Interviewer: The target is the putative catalytic core of a MazG-type NTP pyrophosphohydrolase: MWAWLEAHHPLGSDPDRTLLLRLLKLSEEAGEVAQAVIGVTGHNPRKGVTHTWQDVEAELCDVAITALIALRTLTPEARTVFARHLARVRDRCMPQPARPDTPAASPAASPTVSAPS

The starting design is a 67-residue minibinder: DDSHASPRTQAALRALSRLLRETQRAFRRARRAGDAVRAQQASEMIDVIEMLMQLVRFLDLMARAQQ

Predicted complex (target, then binder):
């Protein structure tokens, strides 16, 4: 864990350089996903099938971890930023019905639920 | 409220909680040793693990809302 983290997400003495390198690491991790997919499908005929779908799963995990490390590097408020963003996604996916501060319940529950689709 | 999450989600949250506690211990060890590099890495990983737990809870909520 720690040796891997240091090798792939090193700390430097320059916070701005560290942030830049961590953001660029995300592009590198996306390339690793693409290489694993190529390896699973045998799209490179010289090499054939060189990877499994478990390799693709591992590279996707690395993308997710890399993105969260970059967010934490960008801001000490990373947990709050992420929680707020998840709440926004939830609200887009599950619109609330009538609120307690609404004087009357909406009579158009069906059309309202389907309208923003 | 983790008690309403699916059994698979609860197992994932227990595993992440164990990792969180291990990482918090690593942070304290690094700080006591004066190892600023490892203390910073552990601090970052604590926040990452907590965000992963937020995500796991979010996905469970979304799955339950679709049922």
């Amino acid at each position: 864990m720690w040796a891997w983290l240091e090798a792939h997400h090193p700390l430097g003495s320059d916070p701005d350089r560290t942030l830049l390198l961590r953001l660029l690491k995300l592009s590198e991790e996306a390339g690793e996903v693409a290489q694993a997919v190529i390896g699973v499908t045998g799209h490179n005929p010289r090499k054939g099938v060189t990877h499994t779908w478990q390799d693709v799963e591992a590279e996707l995990c690395d993308v997710a971890i890399t993105a969260l490390i970059a967010l934490r590097t960008l801001t000490p408020e990373a947990r709050t930023v992420f929680a707020r963003h998840l709440a926004r996604v939830r609200d887009r996916c599950m619109p609330q019905p009538a609120r307690p501060d609404t004087p009357a319940a909406s009579p158009a529950a069906s059309p309202t639920v389907s309208a923003p689709s | 409220d983790d008690s309403h999450a699916s059994p698979r989600t609860q197992a994932a949250l227990r595993a992440l909680s164990r990792l969180l506690r291990e990482t918090q211990r690593a942070f304290r060890r690094a700080r006591r040793a004066g190892d600023a590099v490892r203390a910073q890495q552990a601090s970052e990983m604590i926040d990452v693990i907590e965000m992963l737990m937020q995500l796991v809870r979010f996905l469970d909520l979304m799955a339950r809302a679709q049922q």

How does it sit?

Designer: Its second helix does most of the binding, running from target Trp2 and Leu11, past Leu68 and Phe82, to Met94. Binder Glu44, Asp47 and Glu50 pair with target arginines along the way. Every structure and outcome here comes from a computer prediction, not a measurement.

Interviewer: The first mutant changes binder serine 43 to arginine, methionine 51 to leucine and leucine 52 to proline. What happens?

Designer: It ranks far lower, with no reliable placement on the target. Met51 originally touches target Leu68, Ala78, Arg79 and Phe82. Proline probably disrupts the helix, though the other changes may contribute.

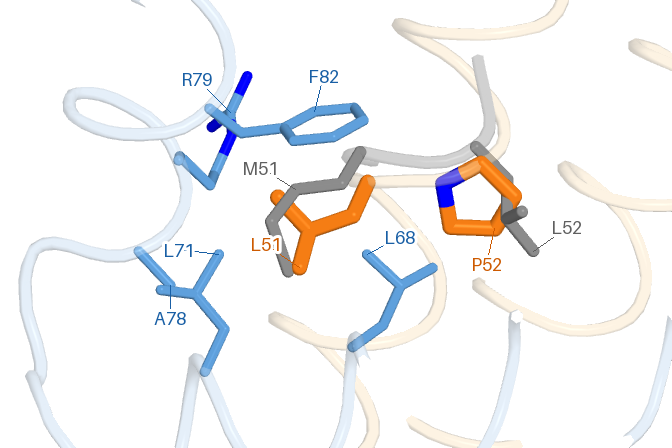
Methionine 51 to leucine and leucine 52 to proline near target Leu68 and Phe82, with old side chains gray, new ones orange and target residues blue. Only one of the repeated predictions is pictured each time, with dashes for its possible hydrogen bonds; a bond that most other predictions lack is treated as absent in the text.

Interviewer: And leucine 52 to glycine, glutamine 54 to phenylalanine and phenylalanine 58 to isoleucine?

Designer: Predicted binding is greatly reduced, and the docking is uncertain. Glycine removes the side chain against target Leu68, while isoleucine replaces the ring against target Leu86, Val89 and Arg90. No single change can be blamed.

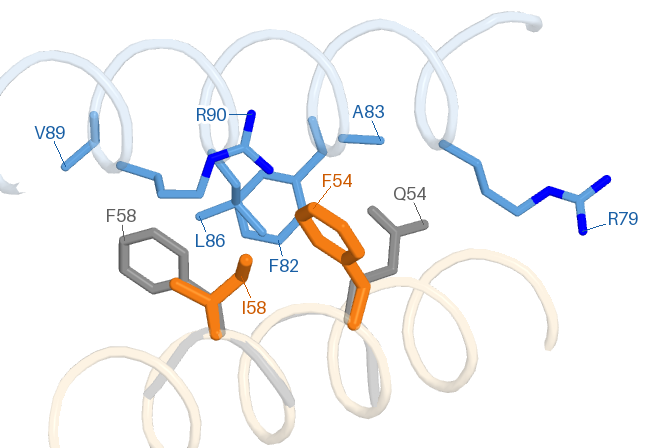
Glutamine 54 to phenylalanine and phenylalanine 58 to isoleucine, overlaid on the earlier pose near target Phe82 and Leu86.

Interviewer: Valine 37 to phenylalanine?

Designer: Predicted binding is unchanged. Both side chains only graze target Leu11, so the ring apparently finds little to grip.

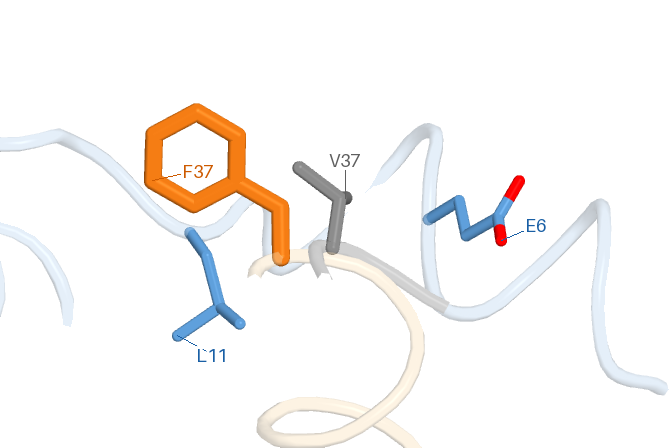
Valine 37 to phenylalanine near target Glu6 and Leu11.

Interviewer: What about leucine 61 to glutamate?

Designer: It ranks about level. Packing against target Arg90 and Met94 gives way to a salt bridge with Arg90, seemingly an even trade.

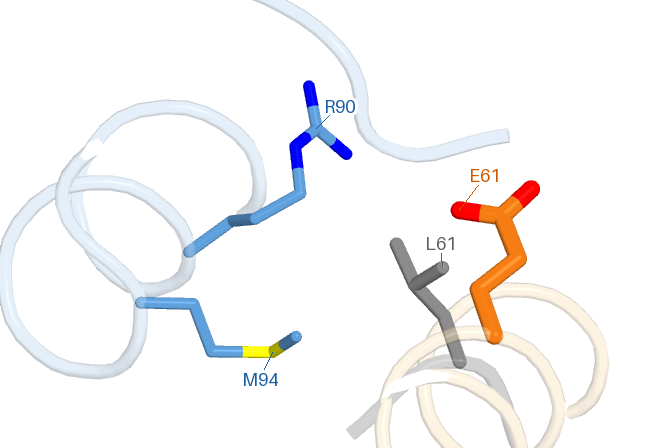
Leucine 61 to glutamate near target Arg90 and Met94.

Interviewer: And leucine 61 to isoleucine?

Designer: Again, predicted binding holds steady. Isoleucine merely brushes target Arg90, suggesting that leucine's packing contributes little.

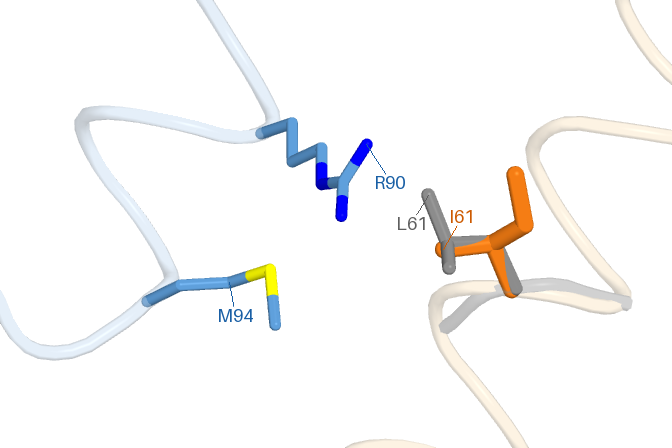
Leucine 61 to isoleucine near target Arg90 and Met94.

Interviewer: Glutamine 41 to phenylalanine, valine 48 to lysine and phenylalanine 58 to valine?

Designer: That mutant ranks much lower, and its position cannot be trusted. Phenylalanine cannot make Gln41's hydrogen bond to target Glu6, lysine brings charge to the site facing target Leu68 and Ile69, and valine shrinks position 58. Any could matter.

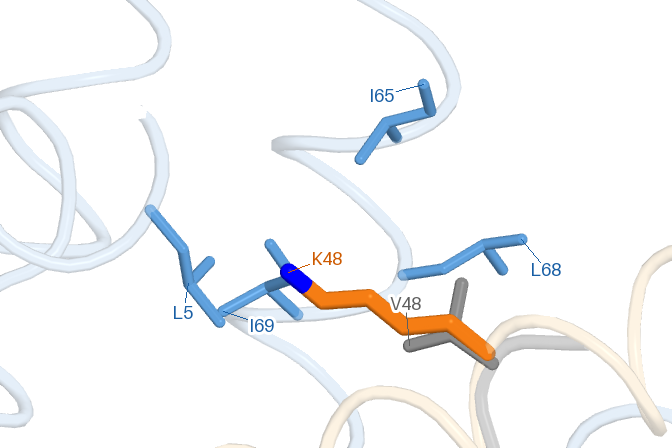
Valine 48 to lysine, overlaid on the earlier pose near target Leu68 and Ile69.

Interviewer: Glutamine 54 to arginine?

Designer: Predicted binding is essentially unchanged. Glutamine lies against target Phe82 and hydrogen-bonds to the backbone of Ala83. Arginine instead rests on Ala83 and Leu86, which may compensate.

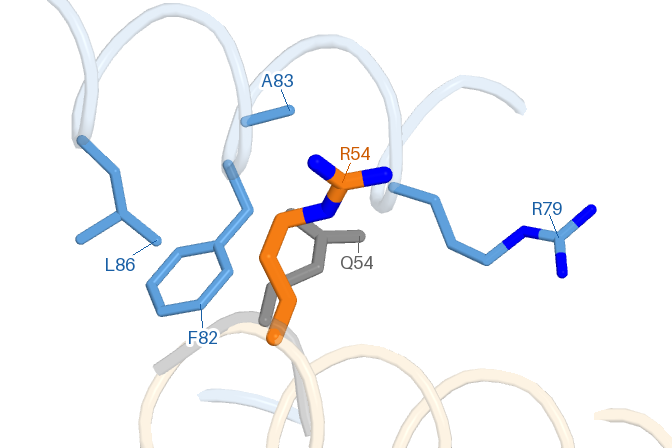
Glutamine 54 to arginine near target Phe82, Ala83 and Leu86.

Interviewer: Alanine 42 to valine with alanine 65 to isoleucine?

Designer: The pair is predicted to bind more weakly. Position 42 loses its hold on target Trp2. Ile65 still touches target Met94, but binder Leu61 and Met62 no longer do. Branched side chains may fit poorly at one or both sites.

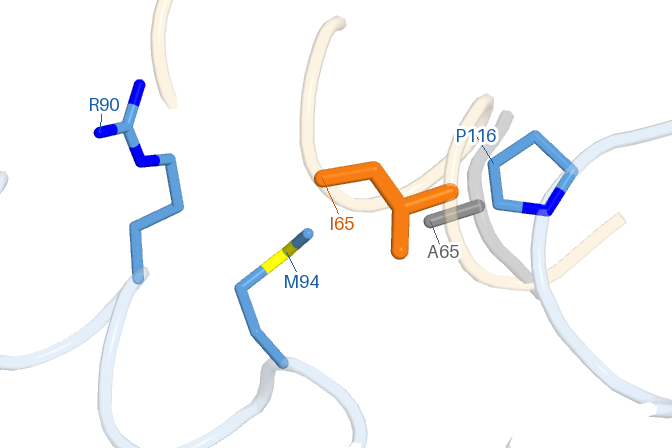
Alanine 65 to isoleucine near target Arg90 and Met94.

Interviewer: Valine 37 to arginine?

Designer: This ranks higher and becomes the running best. Where valine skims target Leu11, arginine forms a salt bridge with target Glu6. Since phenylalanine gains nothing here, charge with reach probably matters more than bulk.

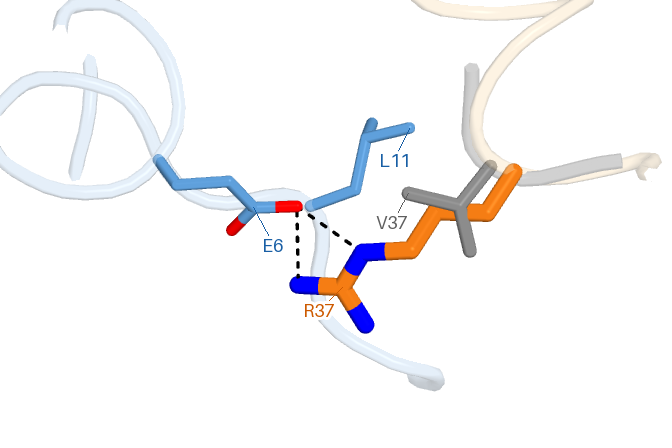
Valine 37 to arginine near target Glu6 and Leu11.

Interviewer: On that design, glutamate 44 to methionine and leucine 52 to tyrosine?

Designer: Predicted binding is reduced. Met44 gives up the salt bridge to target Arg22 but adds packing on target Leu5 and Ile69. Tyr52 meets target Leu68, as leucine does. These contacts don't identify the cause.

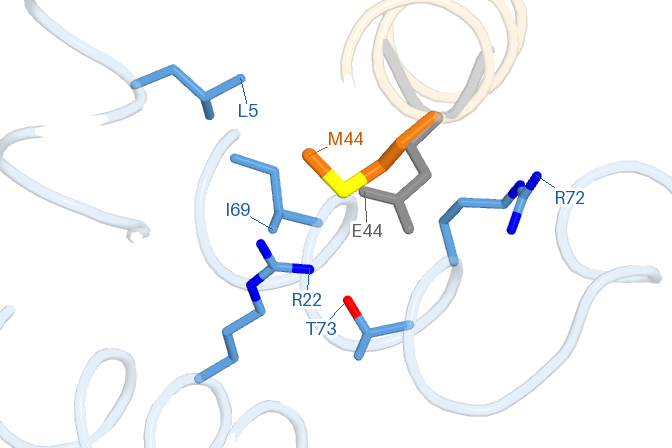
Glutamate 44 to methionine near target Leu5, Arg22 and Ile69, with the old binder overlaid on the new pose.

Interviewer: Alanine 42 to proline and alanine 65 to glycine?

Designer: The mutant ranks lower. Pro42 still touches target Trp2, but Gly65 lets go of target Met94, and binder Arg37 loses its salt bridge. Both replacements tend to destabilize helices, which may explain it.

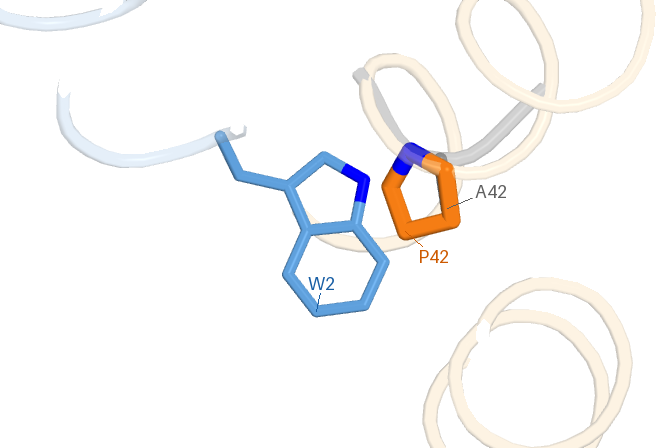
Alanine 42 to proline beside target Trp2.

Interviewer: Glutamate 44 to methionine with leucine 61 to glutamate?

Designer: Predicted binding is improved, and both changes join the running best. Met44 trades its salt bridge for nonpolar contact with target Leu5 and Ile69, staying against Arg72. Glu61 pairs with target Arg90, and binder Ser43 gains a hydrogen bond to Arg72. Glu61 alone was neutral earlier, which hints that methionine helps and tyrosine caused the previous pairing's decline, but Met44 is never tested alone.

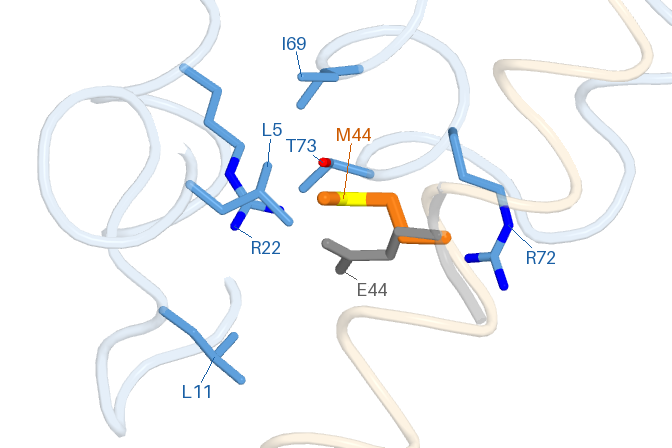
Glutamate 44 to methionine near target Leu5, Ile69 and Arg72.

Interviewer: Next, methionine 45 to valine, aspartate 47 to serine and glutamate 61 to phenylalanine?

Designer: This is predicted to bind far more weakly. Valine hardly reaches the target, whereas Met45 lies against target Met1, Leu5 and Ile69. Serine replaces salt bridges to target Arg72 and Arg79 with a hydrogen bond to Arg72, and Phe61 cannot pair with Arg90's charge. The losses probably add up.

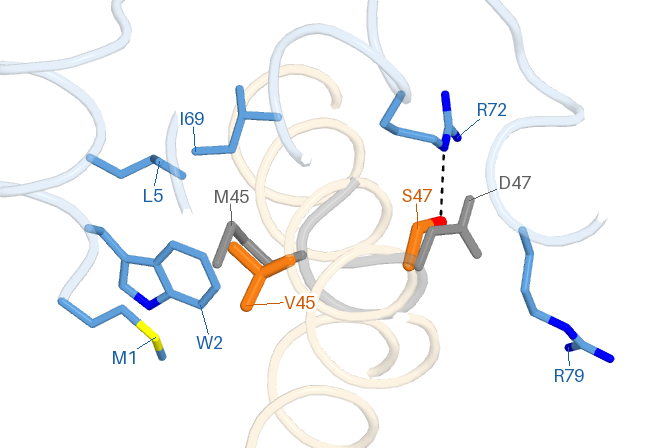
Methionine 45 to valine and aspartate 47 to serine near target Leu5, Arg72 and Arg79.

Interviewer: Methionine 45 to phenylalanine and valine 48 to proline?

Designer: It ranks far below the running best. Phe45 retains only target Ile69, and binder Met44 loses target Leu5 and Ile69. Pro48 keeps valine's contacts, but a distorted helix or an ill-fitting ring could be upsetting this patch.

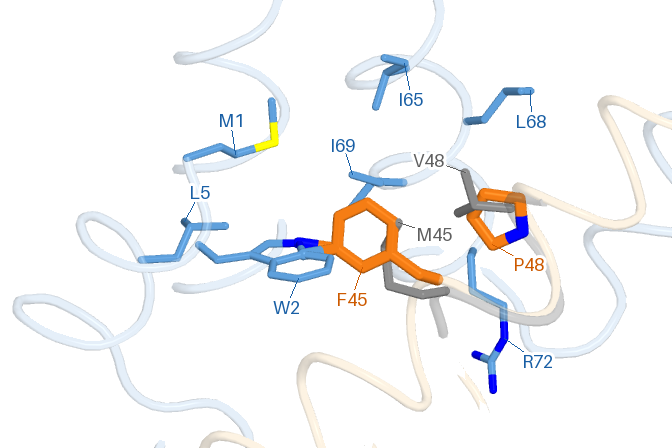
Methionine 45 to phenylalanine and valine 48 to proline near target Leu5, Leu68 and Ile69.

Interviewer: Glutamine 40 to isoleucine, serine 43 to aspartate and glutamine 54 to methionine?

Designer: The trio is predicted to bind more tightly, giving a new running best. Ile40 offers target Leu11 a nonpolar partner. Asp43 turns the hydrogen bond with target Arg72 into a salt bridge. Met54 settles against target Arg79, Phe82 and Ala83, which glutamine by now only grazes. Each looks suitable, but their contributions cannot be separated.

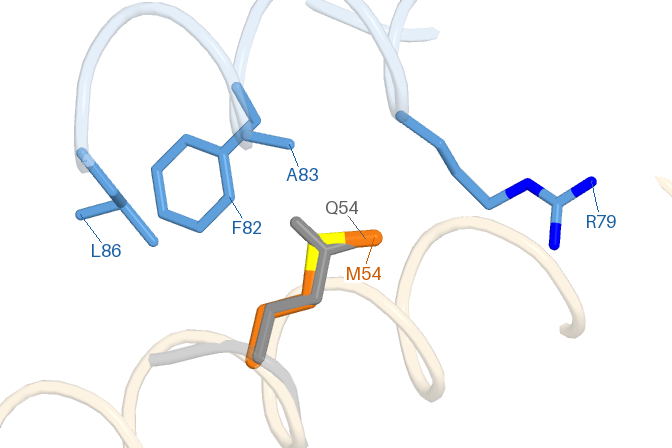
Glutamine 54 to methionine near target Arg79, Phe82 and Ala83.

Interviewer: From there, leucine 52 to phenylalanine?

Designer: Predicted binding is unchanged. The ring keeps target Leu68 and adds Ala64 and Ile65, so extra contact does not guarantee a gain.

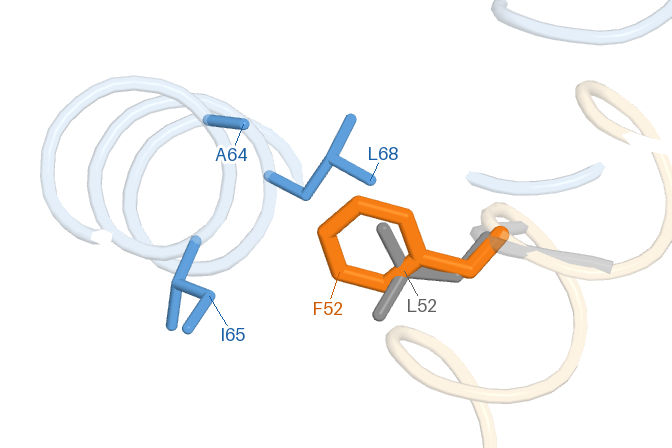
Leucine 52 to phenylalanine near target Ala64, Ile65 and Leu68.

Interviewer: Leucine 52 to asparagine?

Designer: That ranks lower. Asparagine scarcely meets target Leu68, and binder Met54 loses target Phe82. A polar side chain with weak helix preference probably suits this nonpolar spot poorly.

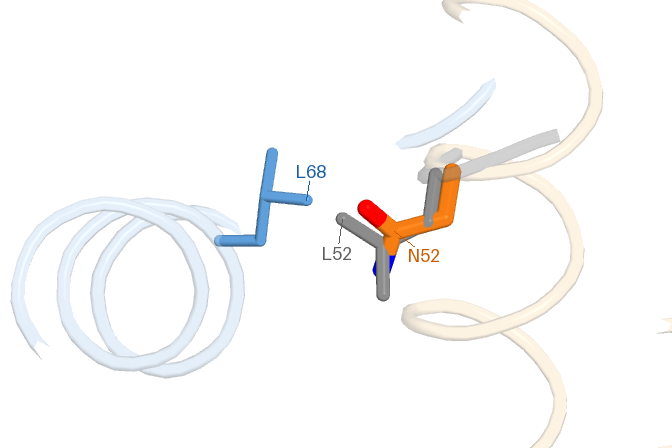
Leucine 52 to asparagine beside target Leu68.

Interviewer: And leucine 52 to isoleucine?

Designer: It ranks about the same. Isoleucine also makes only faint contact with target Leu68, so nonpolar character seems to matter more than close packing.

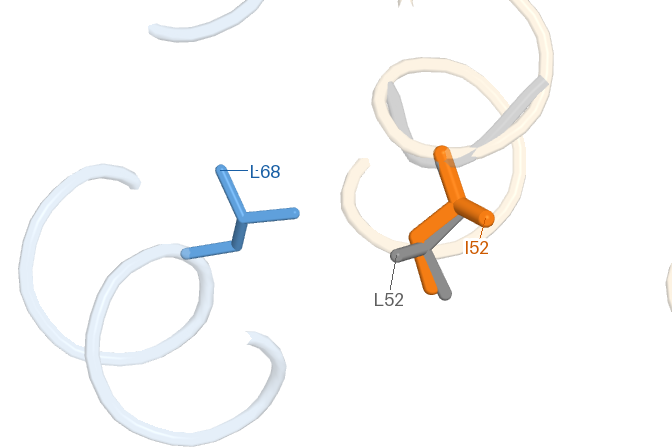
Leucine 52 to isoleucine beside target Leu68.

Interviewer: Which design is best overall?

Designer: The one carrying Arg37, Ile40, Asp43, Met44, Met54 and Glu61. It ranks far higher than the start, with a confidently predicted interface.

Its sequence is: DDSHASPRTQAALRALSRLLRETQRAFRRARRAGDARRAIQADMMIDVIEMLMMLVRFLDEMARAQQ

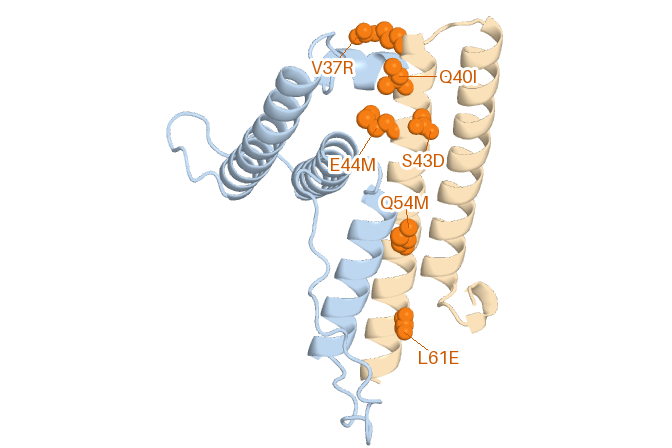
The final complex, with target pale blue, binder pale orange and changed side chains as orange spheres.

Interviewer: What does this target want from a binder?

Designer: The predictions favor an unbroken helix with a nonpolar stripe. Binder Met44, Met45, Val48 and Met51 cover target Leu5, Leu68, Ile69 and Phe82, with Met54, Leu55 and Phe58 continuing toward Leu86. Position 52 accepts leucine, isoleucine or phenylalanine.

Alongside, they favor complementary charges: binder Arg37 for target Glu6, and binder Asp43, Asp47 and Glu50 for target Arg72 and Arg79. Position 61 is more tolerant.

They disfavor asparagine at 52. Mutants that put proline or glycine in this helix, place charge at 48, replace Met45, shrink Phe58 or enlarge Ala42 and Ala65 also rank lower, although those warnings all rest on combined changes.